The surface this nanobody covers is a patch of helices and adjoining loops on a STAS domain-containing protein from Streptomyces, where charged side chains lie among aromatic ones.

Target sequence: MWLPSQLFEGVIPFTISTQYLDDTVLLMACGEIDRACEPVCDDVLASLPATLSSVVLDMQKVPFMDVTGLHFLCALHRHTTRHRIQLHTRGWRAQPRYVLDSALHLDLQGADLNIAVRAALDLL

Starting nanobody: QVQLQESGGGLVQAGGSLRLSCVASGRGYRLKDVVWFRQAPGKERKFVAAIDDGGTTYAESVKGRFTISRDNAKNTVHLQMNSLKPEDTAVYYCHSFDRRTREQYWGKGTQVTVSS

All structures and outcomes here are computed predictions, plausible but untested by experiment. Residues are numbered sequentially along each chain, not by an antibody scheme.

At the start, the binder's CDR1 rests on target Ala94, CDR2 meets Pro63, Arg93 and Ala94, and CDR3 reaches Trp92, Arg97, Asp101, Leu121 and Leu123. Framework aromatics cover target Phe64, Gln95 and Tyr98. Each mutant is compared with the working design, the best so far.

Q104E scores far below the starting design. Binder Gln104, in CDR3, lies against target Asp101, and with glutamate the nanobody cannot be placed reliably. Repulsion between neighbouring carboxylates is a likely cause.

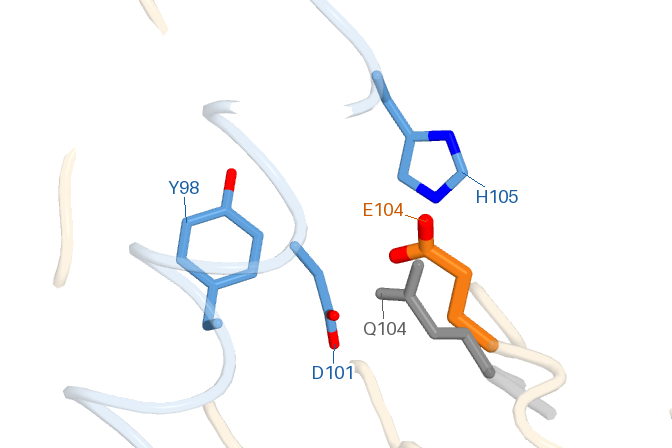
Q104E near target Tyr98, Asp101 and His105, with the old side chain gray, the new one orange and target residues blue. Here and below, any dashes link polar atoms that lie close in one sampled model; the discussion ignores those that don't recur across predictions.

R102H is predicted to destabilize the complex. This CDR3 arginine sits near the like charge of target Arg97, but it also hydrogen-bonds to the backbone of Leu121 and touches Leu123. Histidine leaves the binding mode uncertain, perhaps because it is too short to keep those contacts.

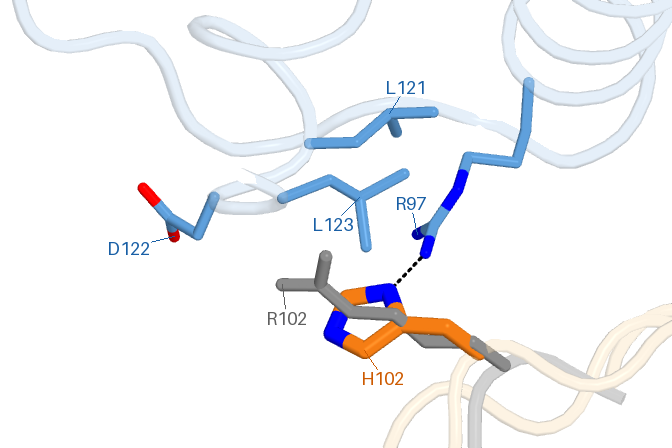
R102H beside target Arg97, Leu121, Asp122 and Leu123.

G55A scores far below the working design. Binder Gly55, in CDR2, only grazes target Arg93, yet adding a methyl group leaves no dependable model of the complex. The loop may need a backbone shape that only glycine adopts easily.

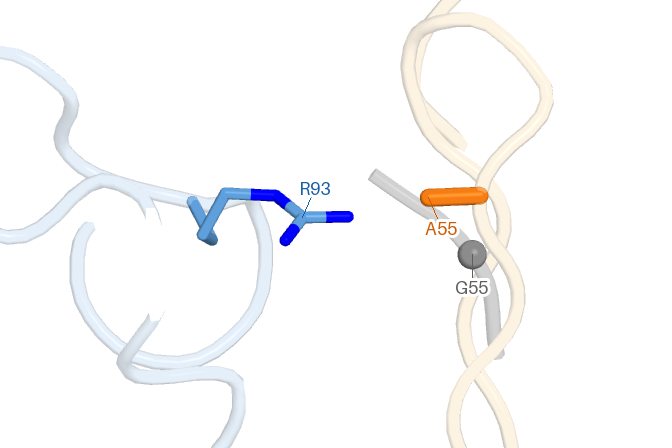
G55A beside target Arg93.

V34F is predicted to destabilize the complex severely. Binder Val34, in CDR1, has no consistent target contact and the mutant's placement is unresolved, so contacts offer no explanation. A bulky ring might disturb the nanobody's own packing.

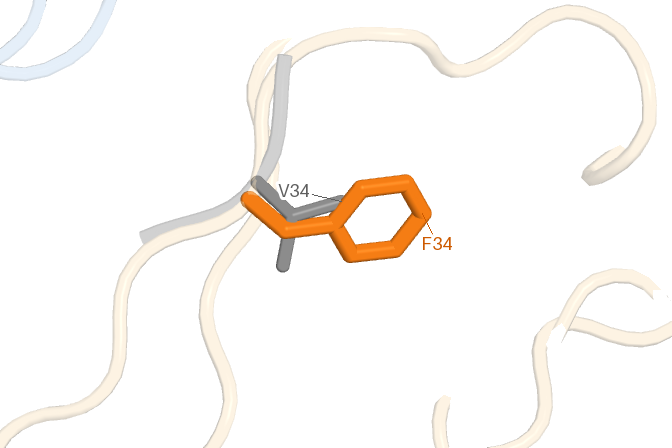
V34F, with no target residue near enough to draw.

With Q104H, the nanobody scores below the working design. Where glutamine rests on target Asp101, histidine yields no trustworthy arrangement. Its rigid, mostly neutral ring may fit less readily while offering the acid little attraction.

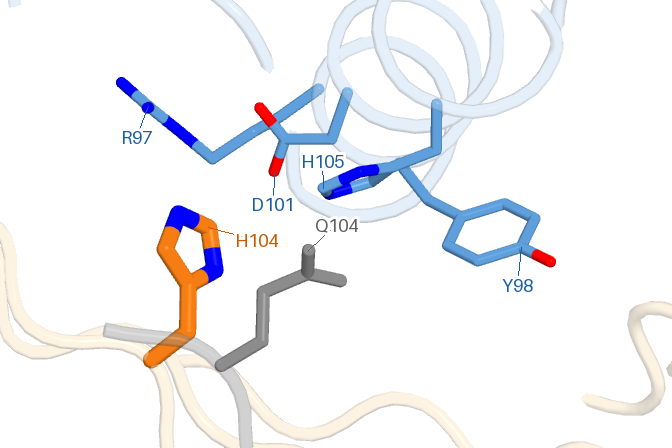
Q104H among target Arg97, Tyr98, Asp101 and His105.

D52Y brings a large predicted destabilization. Binder Asp52, in CDR2, nestles against target Arg93 and Ala94, forming a salt bridge with the first and a hydrogen bond to the backbone of the second. Tyrosine removes the charge and adds bulk, which probably explains why the mutant finds no clear position.

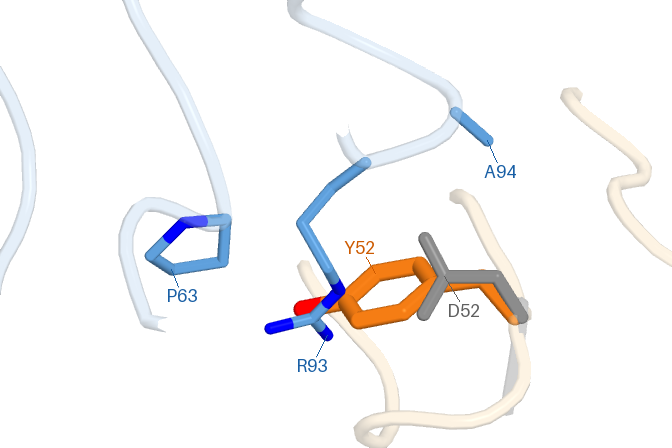
D52Y laid onto the earlier design's pose, with target Pro63, Arg93 and Ala94.

R99I scores far below the working design. Binder Arg99, in CDR3, hydrogen-bonds to the backbone of target Trp92, although it lies close to positive Arg97. Isoleucine gives no reliable complex, suggesting that a long polar side chain is worth more here than relief from repulsion.

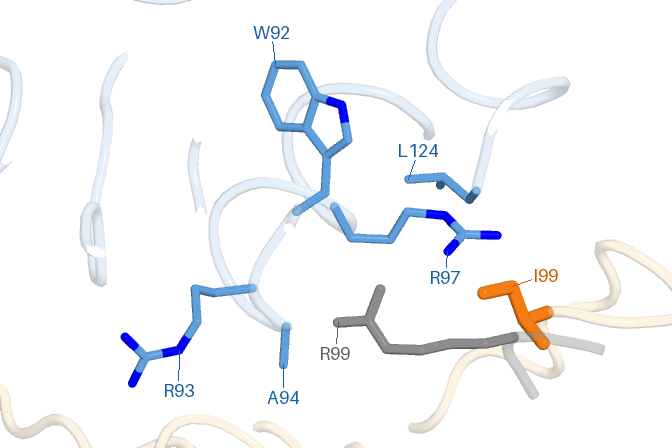
R99I with target Trp92, Arg93, Ala94, Arg97 and Leu124.

D33H is predicted to destabilize the complex greatly. Binder Asp33, in CDR1, sits against target Ala94, whereas the histidine mutant's contacts cannot be assigned. The ring may crowd this spot, or the lost negative charge may matter near the target's arginines.

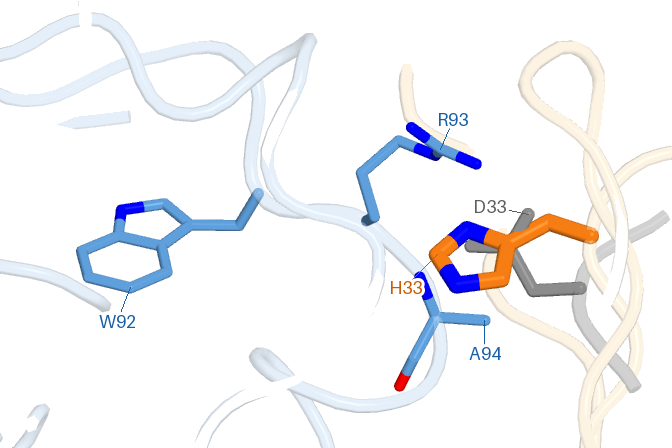
D33H beside target Trp92, Arg93 and Ala94.

G54L scores above the working design. Binder Gly54, in CDR2, offers a backbone hydrogen bond to target Arg93; leucine instead lies against Gly91 and Arg93. Elsewhere, binder Val35, Phe47 and Thr57 gain contact with target Gln95, Pro63 and Arg93, respectively. The added packing appears to outweigh losing both the salt bridge from binder Lys63 to target Glu32 and the bond from binder Arg99 to target Trp92. G54L is carried forward.

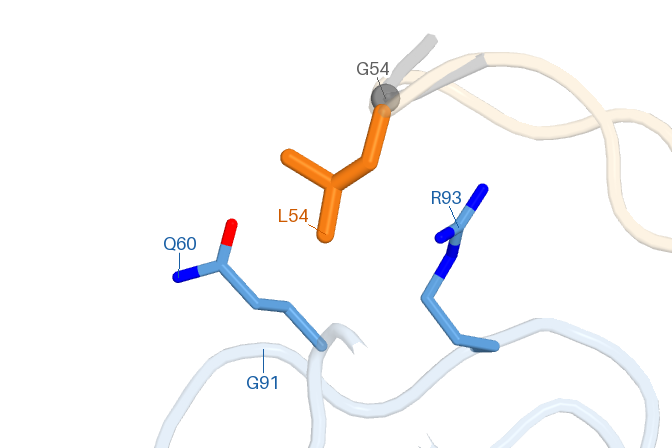
G54L with target Gln60, Gly91 and Arg93, the old binder laid onto the new pose.

T57H is predicted to stabilize the complex. In CDR2, Thr57 touches target Pro63 and Arg93. Histidine keeps the proline contact and trades Arg93 for Glu32, which it both leans on and hydrogen-bonds to. A ring that can donate a hydrogen bond seems well suited to an acid beside a proline.

Around it, binder Leu54 shifts from target Gly91 to Gln60, binder Arg99 recovers its backbone bond, and the new contacts of binder Val35 and Phe47 lapse. The working design becomes G54L+T57H.

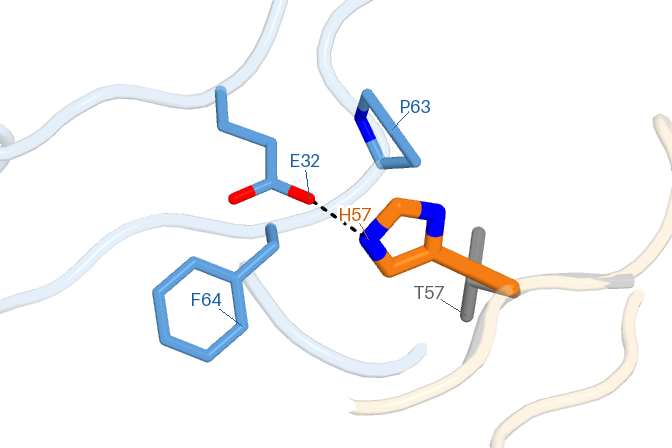
T57H with target Glu32, Pro63 and Phe64, the old binder laid onto the new pose.

Q104E, tried on this background, scores far below the working design. Binder Gln104 now only brushes target Tyr98, Asp101 and His105, but glutamate again leaves the complex ill-defined. This fits repulsion from target Asp101, since charges act without close packing.

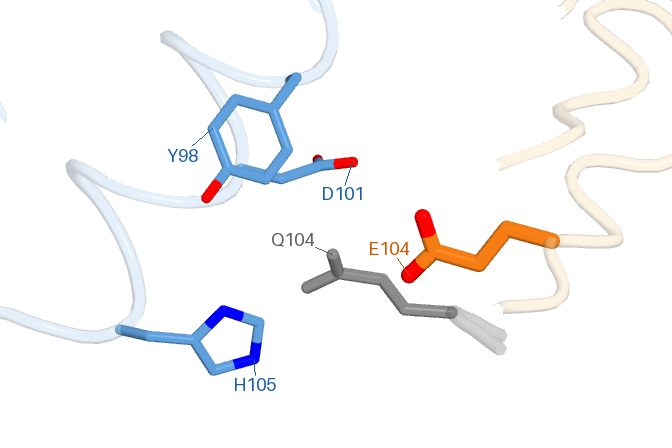
Q104E beside target Tyr98, Asp101 and His105.

F97S scores about level with the working design. Binder Phe97, in CDR3, lies across target Arg97 and Asp101. Serine hydrogen-bonds to Asp101 instead, while binder Arg99 loses its bond to target Trp92. Gains and losses apparently cancel, and phenylalanine stays.

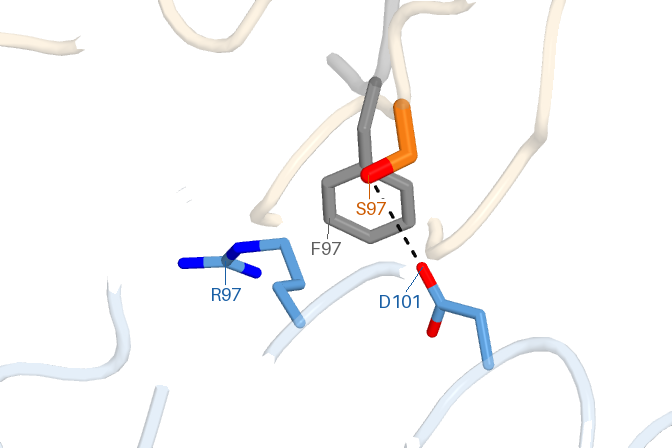
F97S beside target Arg97 and Asp101.

Q104R is predicted to stabilize the complex. Where glutamine hardly reaches the surface, arginine presses against target Asp101 and His105 and hydrogen-bonds to the histidine. Its length and positive charge probably both help, although no salt bridge appears. That reading also fits the poorer results with histidine and especially glutamate. The working design becomes G54L+T57H+Q104R.

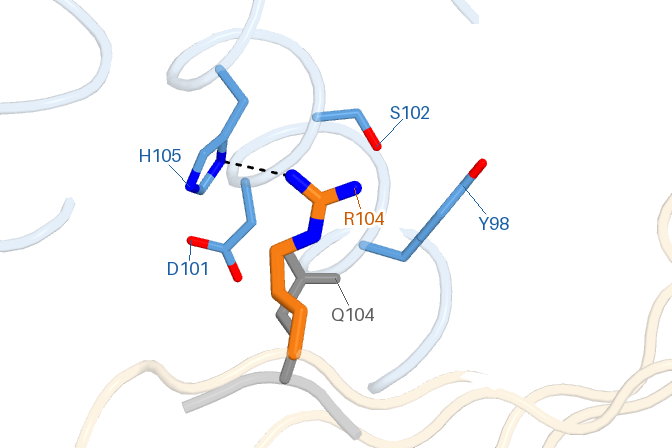
Q104R among target Tyr98, Asp101, Ser102 and His105.

D52E scores far below the working design. Binder Asp52 still holds target Arg93 and the Ala94 backbone, while glutamate, despite having the same charge, produces no convincing placement. Together with D52Y, this suggests a site so closely fitted that one extra methylene is too much.

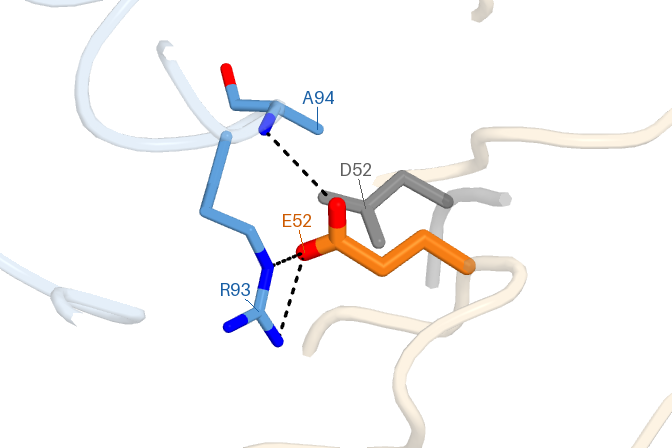
D52E beside target Arg93 and Ala94.

For F97W, the prediction is a strongly destabilized complex. Tryptophan touches target Arg97 and Asp101 as phenylalanine does, and binder Arg99 loses its backbone bond. F97S loses that bond without penalty, so the contacts do not account for the drop. The larger ring may strain CDR3.

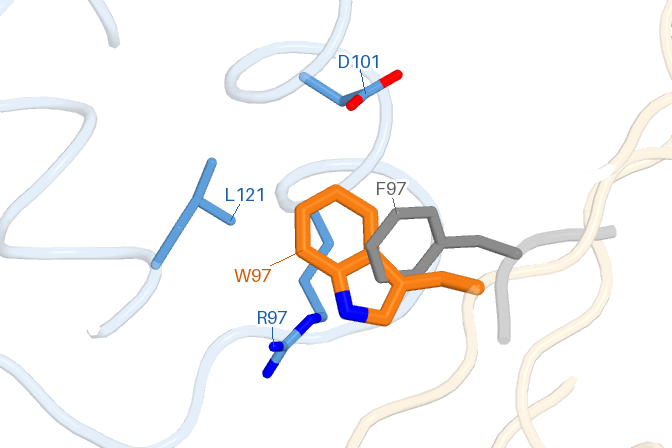
F97W beside target Arg97, Asp101 and Leu121.

R99S scores far below the working design. Serine gives up arginine's bond to the target Trp92 backbone and scarcely reaches target Arg97. As with isoleucine, removing the like charge does not compensate. Because G54L and F97S tolerate losing the same bond, arginine probably contributes something more, perhaps support for the loop's shape.

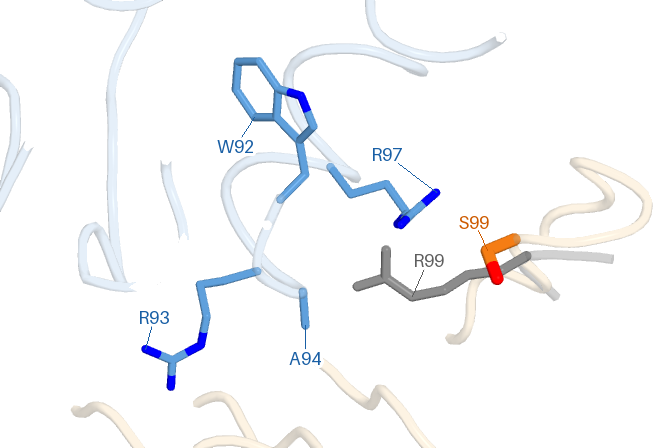
R99S with target Trp92, Arg93, Ala94 and Arg97.

G55R is predicted to destabilize the complex sharply. Glycine's faint contact with target Arg93 gives way to an uncertain binding mode. Charge repulsion could contribute, but neutral alanine also fares very badly, so a need for glycine's backbone freedom is the simpler inference.

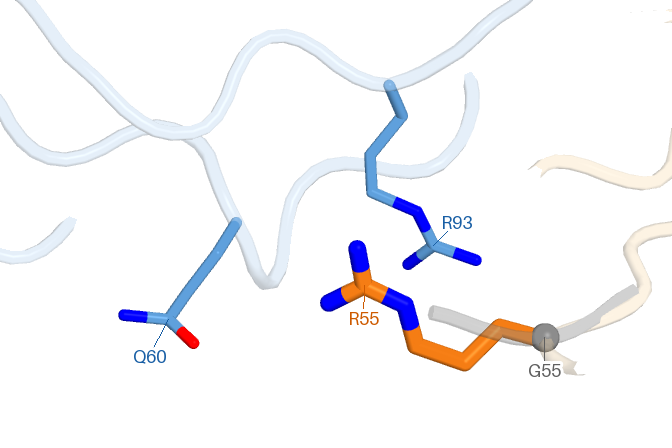
G55R laid onto the earlier design's pose, with target Gln60 and Arg93.

The best design overall is G54L+T57H+Q104R, which scores far above the start and has a confidently modelled interface.

Final nanobody: QVQLQESGGGLVQAGGSLRLSCVASGRGYRLKDVVWFRQAPGKERKFVAAIDDLGTHYAESVKGRFTISRDNAKNTVHLQMNSLKPEDTAVYYCHSFDRRTRERYWGKGTQVTVSS

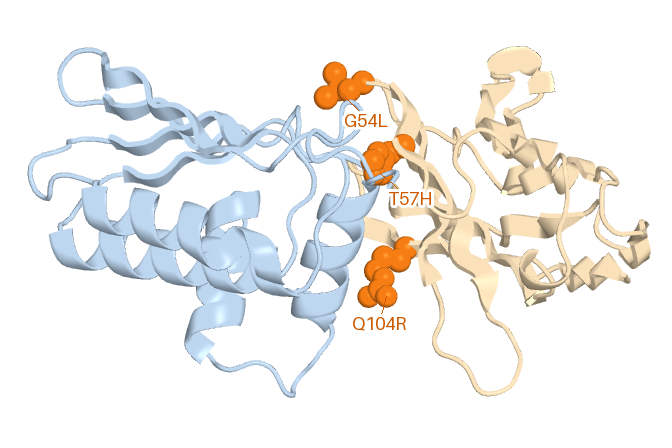
The whole final complex, with the target pale blue, the binder pale orange and the side chains changed by G54L+T57H+Q104R as orange spheres.

Against this target, the predictions favor a binder centred on target Arg93 and Ala94, with short acidic side chains at binder positions 33 and 52. In CDR2, they favor a hydrophobic leucine at 54 against target Gln60 and Arg93, and a hydrogen-bonding histidine at 57 beside target Glu32 and Pro63. In CDR3, they favor the reach of arginine at 99, 102 and 104, directed respectively at the target's Trp92 backbone, Leu123, and Asp101 with His105. Binder position 97 accepts phenylalanine or serine. Binder Phe37, His95 and Trp106 meet target Tyr98, and binder Phe47 covers target Phe64 and Gln95, though no mutant tests these rings.

In the binder, the predictions argue against negative charge at 104, larger side chains at 33, 34 or 52, tryptophan at 97, shorter residues at 99 or 102, and replacing Gly55, which seems to matter despite hardly meeting the target.